A nanobody against a tetratricopeptide repeat protein from Hyphomicrobiales

The surface covered by this nanobody was built from helices, with aliphatic and aromatic side chains set among arginines, lysines and other polar groups. It belonged to a tetratricopeptide repeat protein from Hyphomicrobiales, of which the sequence here may be a single domain. All structures and effects on binding described below were computed, and none was measured in a laboratory.

Target sequence: MMMDIVADVLLMLSSFALRTQFLEKATFYSRVGVALYPEDVRLREIYAYALLVDGKIAEAKDALESITSNSRNVAFLRMKILLQLSPPSGERQNAIKIYLRKEYV

Starting nanobody: QVQLQESGGGLVQAGGSLRLSCAASGSLLDFDVTDWDRQAPGKQRELVATILDDGTTLYADSVKGRFTISRDNAKNTVYLQMNSLKPEDTAVYYCNAHQYRLFLPDENYWGQGTQVTVSS

In silico complex, binder last:
């Protein structure tokens, strides 16, 4: 019960920090959230997103690899990370198509 | 709120060329994706060409090699150069701008459309 409220608070703090461009705080709150609530996919998603916005692309990729769902957020993150790390390729083009054609859940 | 206005459509003979323009009332740099879609009578709207914020482009197989999407950030305008036009390219062409938002609905804006008619 109390643990669920703390996860929601960490998610809200991460979100507000991102909107106000306090990237170190956004990354900190989301990293703590992932450590405390490893089953909460939202916290893994916002952590990967915070790392991407902070320009830590390799770390964002590592954070994303632990997520097994095919959400809109994961599709977007995968596309953006591959655009930064990969030359043009079938994998990269497939990630772009998945996001653009809404082939996620 | 962003408004998109397409222009450049018209009637052209097969084999001809047209250039479509999509002018935005605000900065296109605020969007992750800008698309050209088309809808022919009695058919579903289909994605024709895409340009991402980093300049990466993607095309439908039916238009590869014939169509080119480009963007002029200073003019807040996206273009679609259409060469070697075929009667099957006849459709209303729509411009779309899209911005991803984490945990919020994406922002998505459409233009009014411009008619392209390719005669045989």
């Amino acid at each position: 019960m109390m643990m669920d409220i703390v996860a929601d608070v960490l998610l809200m703090l991460s979100s507000f920090a991102l909107r106000t461009q306090f990237l170190e705080k956004a990354t900190f709150y989301s990293r703590v959230g992932v450590a405390l609530y490893p089953e909460d996919v939202r916290l893994r998603e916002i952590y990967a997103y915070a790392l991407l916005v902070d320009g830590k692309i390799a770390e964002a990729k590592d954070a994303l690899e632990s997520i097994t769902s095919n959400s809109r957020n994961v599709a977007f993150l995968r596309m953006k990370i591959l655009l930064q790390l990969s030359p043009p390729s079938g994998e990269r083009q497939n990630a772009i198509k998945i996001y653009l054609r809404k082939e996620y859940v | 709120q962003v408004q998109l206005q397409e222009s450049g459509g018209g009637l052209v003979q097969a084999g001809g060329s047209l250039r479509l323009s999509c002018a935005a009332s605000g900065s296109l740099l605020d969007f992750d994706v800008t698309d050209w879609d088309r809808q022919a009578p009695g058919k579903q709207r289909e994605l024709v060409a895409t340009i991402l914020d980093d300049g990466t482009t993607l095309y439908a197989d039916s238009v590869k090699g014939r169509f080119t999407i480009s963007r002029d950030n200073a003019k807040n305008t996206v273009y679609l150069q259409m060469n070697s036009l075929k009667p099957e390219d006849t459709a209303v062409y729509y411009c779309n701008a899209h911005q991803y938002r984490l945990f919020l609905p994406d922002e998505n804006y459409w233009g009014q459309g411009t008619q392209v008619t390719v005669s045989s």

Residues are numbered sequentially along each chain, without an antibody numbering scheme. In the starting model, the binder's CDR3 lay across a stretch of target running from Leu11 and Ile46 to Arg72, Asn73 and Tyr99. CDR1 met the target's Phe76 and Leu100, and CDR2 its Lys80, Leu83 and Lys97. Each variant was compared with the working design, the best one found up to that point.

Changing the binder's tyrosine 100 to isoleucine, in CDR3, was a predicted loss for binding. The tyrosine had packed against the target's Arg72, Asn73, Phe76 and Tyr99 and hydrogen-bonded to Asn73. Isoleucine, which has neither a ring nor a polar group, kept only the packing with Asn73 and Phe76. The pose shifted, and the binder's Thr56, His98 and Phe103 also lost contacts.

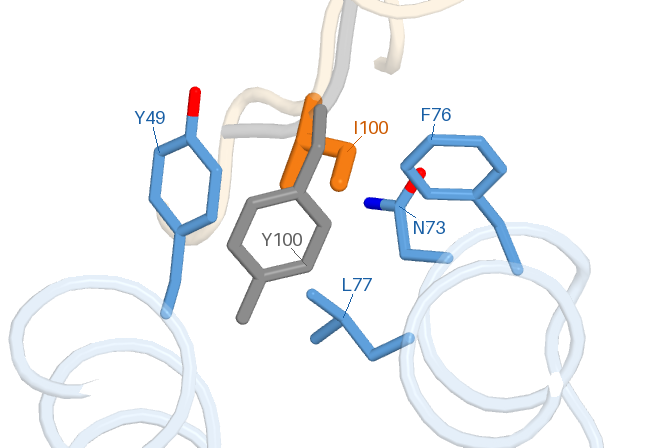
Tyrosine 100 to isoleucine near target Asn73 and Phe76, with the old binder laid onto the new pose, the old side chain gray, the new one orange and target residues blue. Here and below, any dashes link polar atoms that lie close in one sampled model; the text follows the consensus of the predictions, so the two can differ.

Against the working design, the variant taking histidine 98 to asparagine was predicted to be much the weaker binder. This CDR3 histidine had rested on the target's Tyr99, and with asparagine the nanobody could not be placed reliably. The smaller amide may have supported the contact or the loop less well, but that one contact hardly explained so large an effect.

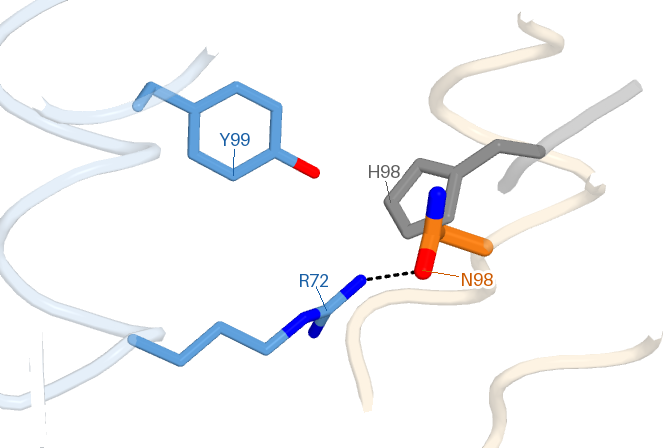
Histidine 98 to asparagine, with target Arg72 and Tyr99.

Applied together, aspartate 32 to serine, tyrosine 100 to glutamate and leucine 102 to serine strongly disfavored binding in the model. The binder's Asp32, in CDR1, had lain against the target's Phe76, and its Leu102, in CDR3, against Ile46, Tyr49 and Asn73. No dependable binding mode emerged. Much of the loop's nonpolar surface had been removed at once, though the blame could not be assigned to any one substitution.

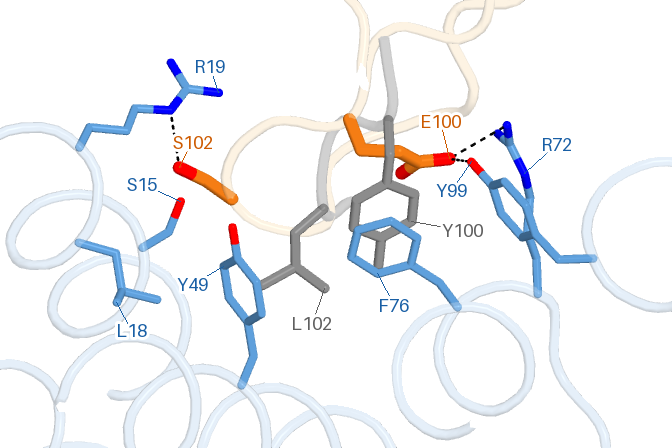
Tyrosine 100 to glutamate and leucine 102 to serine, with target residues including Tyr49, Arg72, Phe76 and Tyr99.

When leucine 52 to proline was introduced in CDR2, the predicted verdict was severe impairment. The leucine had touched the target's Leu83, whereas the variant had no well-defined position on the target. Proline restricts the backbone and lacks an amide hydrogen, so it may have distorted the start of the loop.

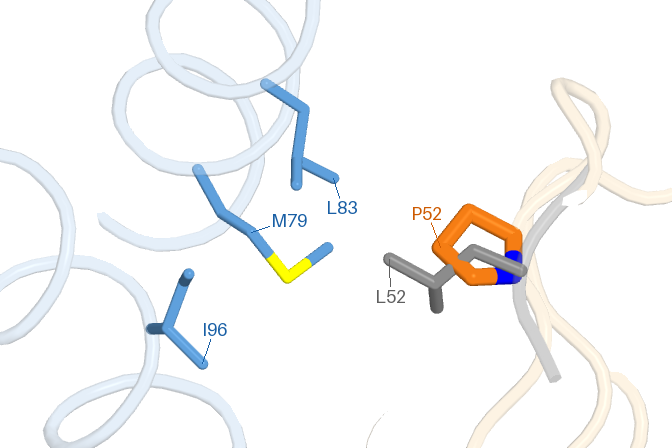
Leucine 52 to proline, with target Met79, Leu83 and Ile96.

Tyrosine 100 to leucine was a large computed loss for binding, and it left the arrangement of the complex uncertain. Leucine is hydrophobic but offers no flat face to the target's Arg72, Phe76 and Tyr99, and its side chain cannot hydrogen-bond to Asn73. As with isoleucine, nonpolar bulk alone seemed insufficient.

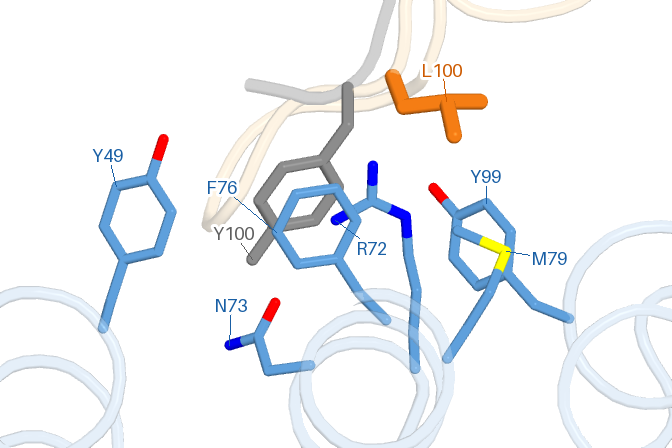
Tyrosine 100 to leucine, with target residues including Arg72, Asn73, Phe76 and Tyr99.

Compared with the working design, the tyrosine 100 to serine variant was expected to bind far more weakly. It too could not be docked with confidence. Serine retained a hydroxyl but held it close to the backbone, presumably leaving empty the space the ring had filled between the target's Arg72 and Phe76.

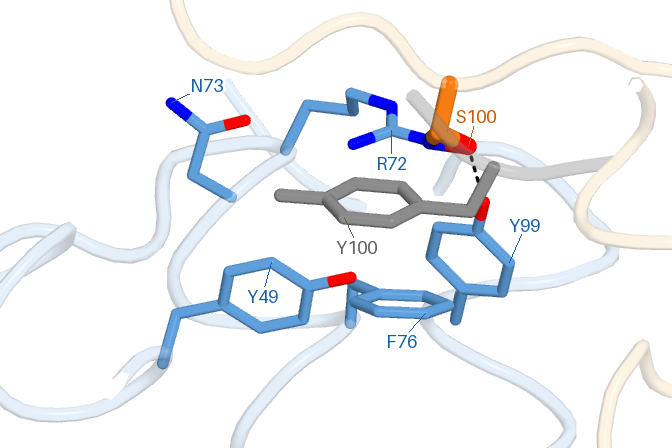
Tyrosine 100 to serine, with target Tyr49, Arg72, Asn73, Phe76 and Tyr99.

In CDR2, threonine 50 to phenylalanine was about neutral for predicted binding. Threonine had reached only the target's Leu100, while the ring also covered Met79, Ile96 and Tyr99. The pose moved, however: the binder's Val33 exchanged Leu100 for Phe76 and Tyr99, and its Leu52 and Thr56 came away from Leu83. The new packing apparently just offset what was lost, and the threonine stayed.

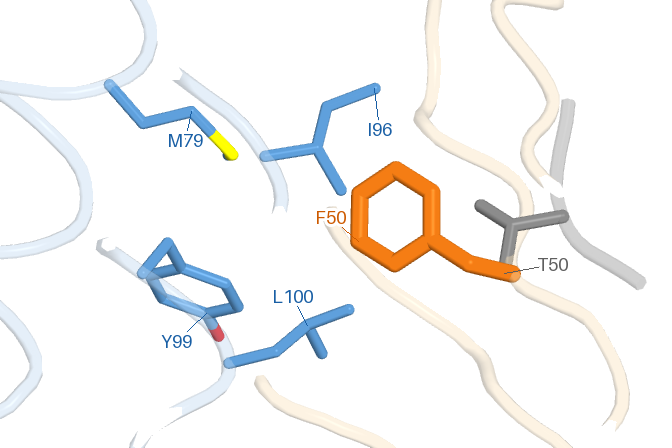
Threonine 50 to phenylalanine, with target Met79, Ile96, Tyr99 and Leu100.

With tyrosine 100 to lysine, the model pointed to a heavy impairment of binding and gave no trustworthy placement. A flexible, positively charged chain was plausibly a poor replacement for a rigid ring, especially beside the target's Arg72. The starting sequence was still the working design.

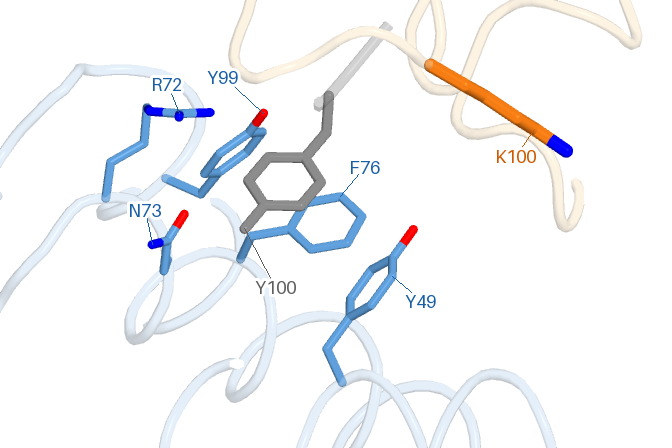
Tyrosine 100 to lysine, with the variant laid onto the earlier design's pose near target Arg72, Asn73, Phe76 and Tyr99.

Leucine 102 to alanine was a loss for binding in the prediction. The methyl group still touched the target's Ile46 but no longer reached Tyr49 or Asn73, and the binder's His98 lost its contact with Tyr99. The leucine's length seemed to be needed to fill this largely nonpolar site.

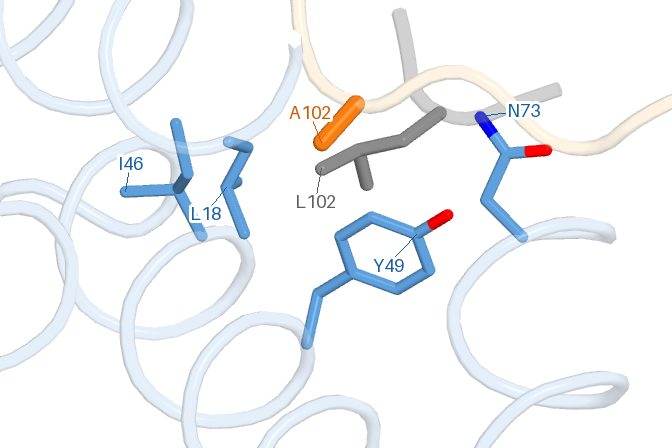
Leucine 102 to alanine, with target Leu18, Ile46, Tyr49 and Asn73.

Relative to the working design, the tyrosine 100 to histidine variant was predicted to be by far the stronger binder. The imidazole kept the packing against the target's Arg72, Phe76 and Tyr99, and where tyrosine had hydrogen-bonded only to Asn73, histidine also bonded to Arg72 and Tyr99. Elsewhere, the binder's Asp32 gained a salt bridge to Lys80 and its Leu102 a backbone hydrogen bond to Asn73, although Asp106 gave up its hydrogen bond to Tyr99.

A compact ring able to donate and accept hydrogen bonds appeared to suit this partly aromatic, partly polar site. That reading also fitted the poor showing of isoleucine, leucine, serine and lysine, none of which has a ring. His100 was carried forward.

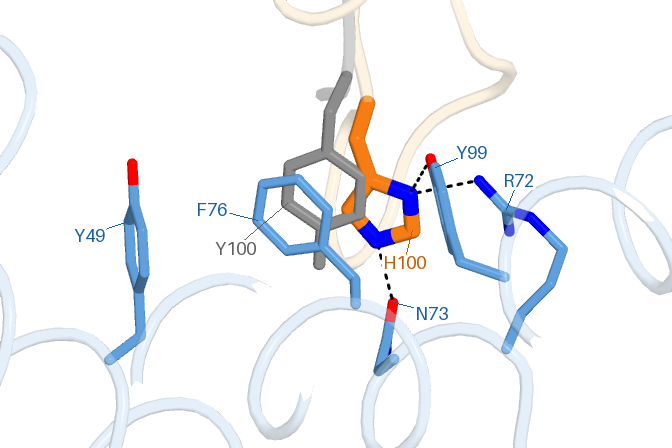
Tyrosine 100 to histidine, with target Tyr49, Arg72, Asn73, Phe76 and Tyr99.

On this new working design, aspartate 32 to leucine was essentially binding-neutral in the model. Leucine gave up the salt bridge to the target's Lys80 but packed against that residue, Phe76, Met79 and Tyr99. The binder's CDR2 left Leu83 and lost a hydrogen bond to Arg92, while picking up Met79 and Ile96. Nonpolar contact seemed to compensate for the polar interactions without surpassing them, and Asp32 remained.

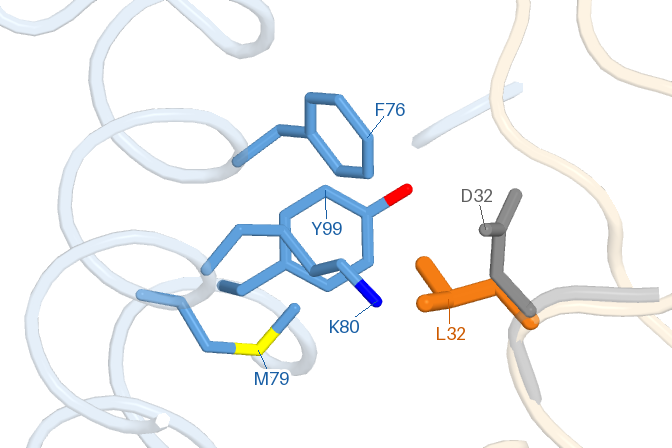
Aspartate 32 to leucine, with target Phe76, Met79, Lys80 and Tyr99.

When leucine 102 to valine was introduced, the computed result was impaired binding. Valine still met the target's Ile46, Tyr49 and Asn73, but the backbone hydrogen bond to Asn73 disappeared. The shorter, beta-branched side chain may have seated the loop less well, in keeping with the earlier result for alanine.

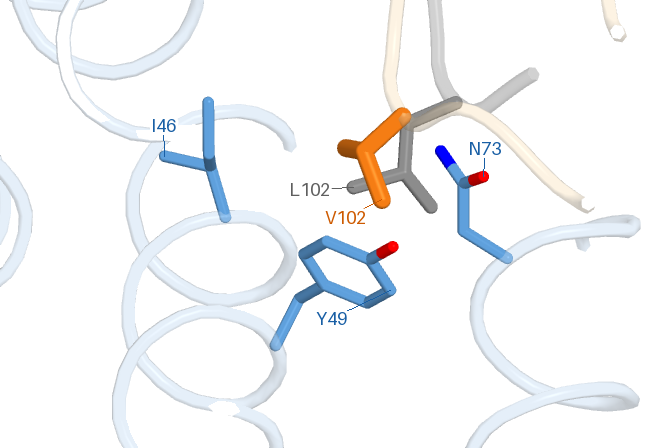
Leucine 102 to valine, with target Ile46, Tyr49 and Asn73.

Valine 33 to phenylalanine, in CDR1, was a predicted gain for binding. Valine had touched only the target's Leu100, and the ring extended to Met79 and Tyr99 as well. The binder's Thr50 lost its contact with Leu100, Leu52 moved from Leu83 to Met79, and Thr57 gained a backbone hydrogen bond to Gln93. Better coverage of the hydrophobic patch probably outweighed a new, unfavorable approach of framework Lys64 to the target's Lys97. Phe33 joined the working design.

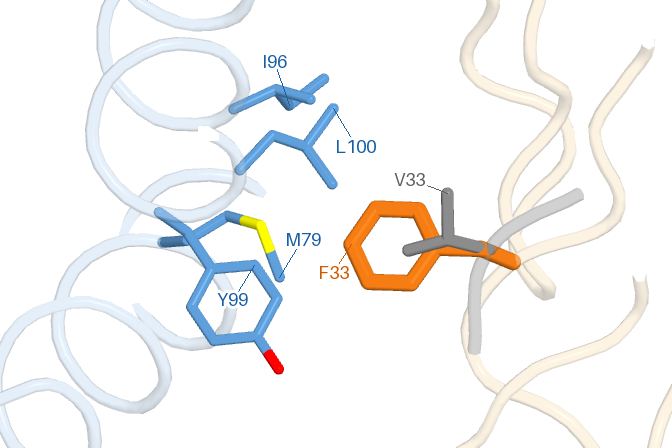
Valine 33 to phenylalanine, with target Met79, Ile96, Tyr99 and Leu100.

Beside that working design, the histidine 98 to arginine variant was expected to bind about equally well. By now the histidine only grazed the target's Leu100, and arginine merely brushed Tyr99 and Leu100. The position seemed peripheral here, and the substitution was not kept. Asparagine had been tested in a different background, so this did not show that any side chain would do.

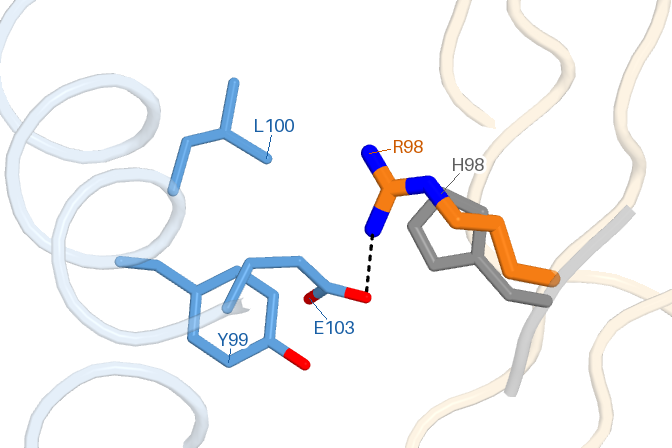
Histidine 98 to arginine, with target Tyr99, Leu100 and Glu103.

Made together, leucine 52 to alanine, histidine 98 to arginine and phenylalanine 103 to tyrosine favored binding in the prediction. In CDR3, Tyr103 kept the old ring's packing with the target's Leu11 and Arg42, lost Ile46 and added a hydrogen bond to Glu45, a natural partner for a hydroxyl. Ala52 made only glancing contact with Leu83 and Ile96, where leucine had packed on Met79 and Ile96, and Arg98 stayed marginal. Nearby, the binder's Phe33 traded Leu100 for Ile96, and Asp54 settled against Leu83.

Since arginine alone had been neutral, the new hydrogen bond or the repacking around CDR2 were the likelier causes, but neither was tested separately. All three substitutions were carried forward.

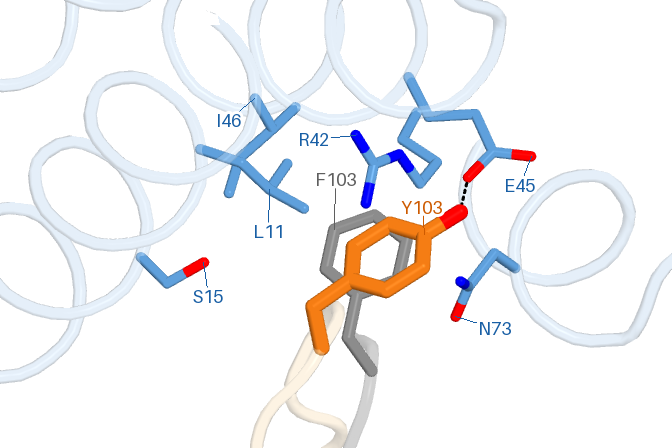
Phenylalanine 103 to tyrosine, with target residues including Leu11, Arg42, Glu45 and Ile46.

With aspartate 32 to threonine, leucine 58 to alanine and leucine 104 to isoleucine, the modelled verdict was a large impairment. Thr32 lost the salt bridge to the target's Lys80 and only skimmed Phe76 and Met79. In CDR2, Ala58 scarcely reached Ile96, where leucine had lain along Gln93, Ile96 and Lys97. In CDR3, Ile104 held on to Arg19 but lost Ser15 and Phe16. The binder's Asp54 and Gln99 also lost their polar links to Arg92 and Tyr49. All three loops had loosened, and no single substitution could be held responsible.

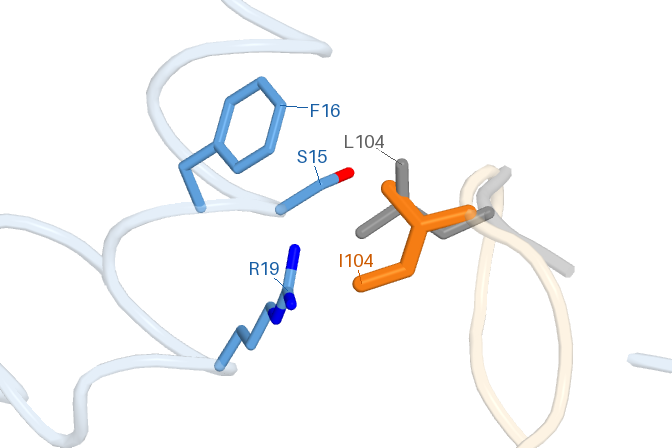
Leucine 104 to isoleucine, with target Ser15, Phe16 and Arg19.

Phenylalanine 33 to leucine was computed to be roughly binding-neutral. Leucine kept the target's Ile96 and Tyr99 and exchanged Met79 for Leu100. The binder's Lys64 moved away from Lys97, but its Gln99 lost the hydrogen bond to Tyr49. The patch seemed to call for a hydrophobic side chain larger than valine, aromatic or otherwise, and Phe33 stayed.

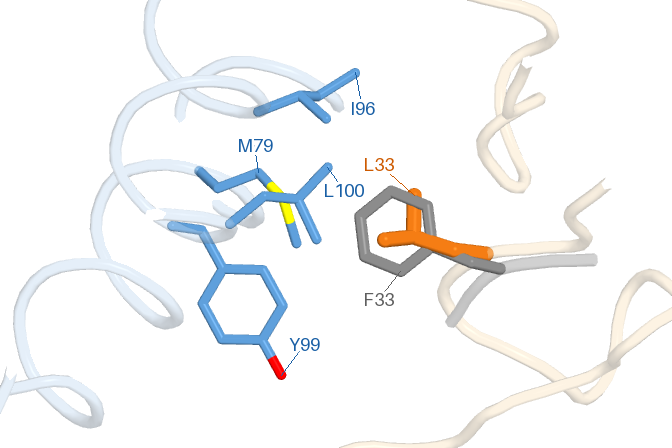
Phenylalanine 33 to leucine, with target Met79, Ile96, Tyr99 and Leu100.

The best design overall therefore carried valine 33 to phenylalanine, leucine 52 to alanine, histidine 98 to arginine, tyrosine 100 to histidine and phenylalanine 103 to tyrosine. It was predicted to bind far better than the starting nanobody, with a confidently modelled interface.

Final nanobody: QVQLQESGGGLVQAGGSLRLSCAASGSLLDFDFTDWDRQAPGKQRELVATIADDGTTLYADSVKGRFTISRDNAKNTVYLQMNSLKPEDTAVYYCNARQHRLYLPDENYWGQGTQVTVSS

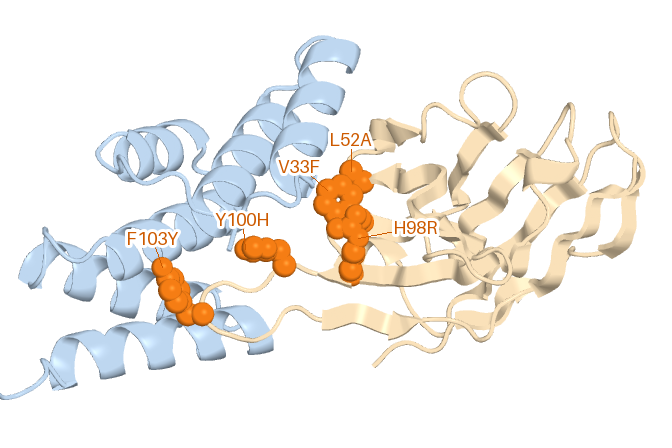
The whole final complex, with the target pale blue, the binder pale orange and the side chains that differ from the start as orange spheres.

For this target, the predictions favored above all a compact, hydrogen-bonding ring at binder position 100, with histidine engaging the target's Arg72, Asn73, Phe76 and Tyr99. They favored leucine at binder position 102 against Ile46 and Tyr49, and a large hydrophobic residue at 33, phenylalanine or leucine, against Ile96 and Tyr99. Tyrosine at 103 facing Glu45 and leucines at 58 and 104 belonged to the preferred design, though their evidence came only from combined substitutions. Around the edge, the binder's Asp32 and Asp53 paired with the target's Lys80, Asp54 with Arg92 and Asp106 with Arg72, although leucine served about as well at 32.

The predictions argued against aliphatic, small or positively charged side chains at binder position 100, against shortening Leu102, and against proline at 52 or asparagine at 98. Extra hydrophobic bulk at 32 or 50 brought no predicted benefit, apparently because contacts elsewhere were lost in exchange.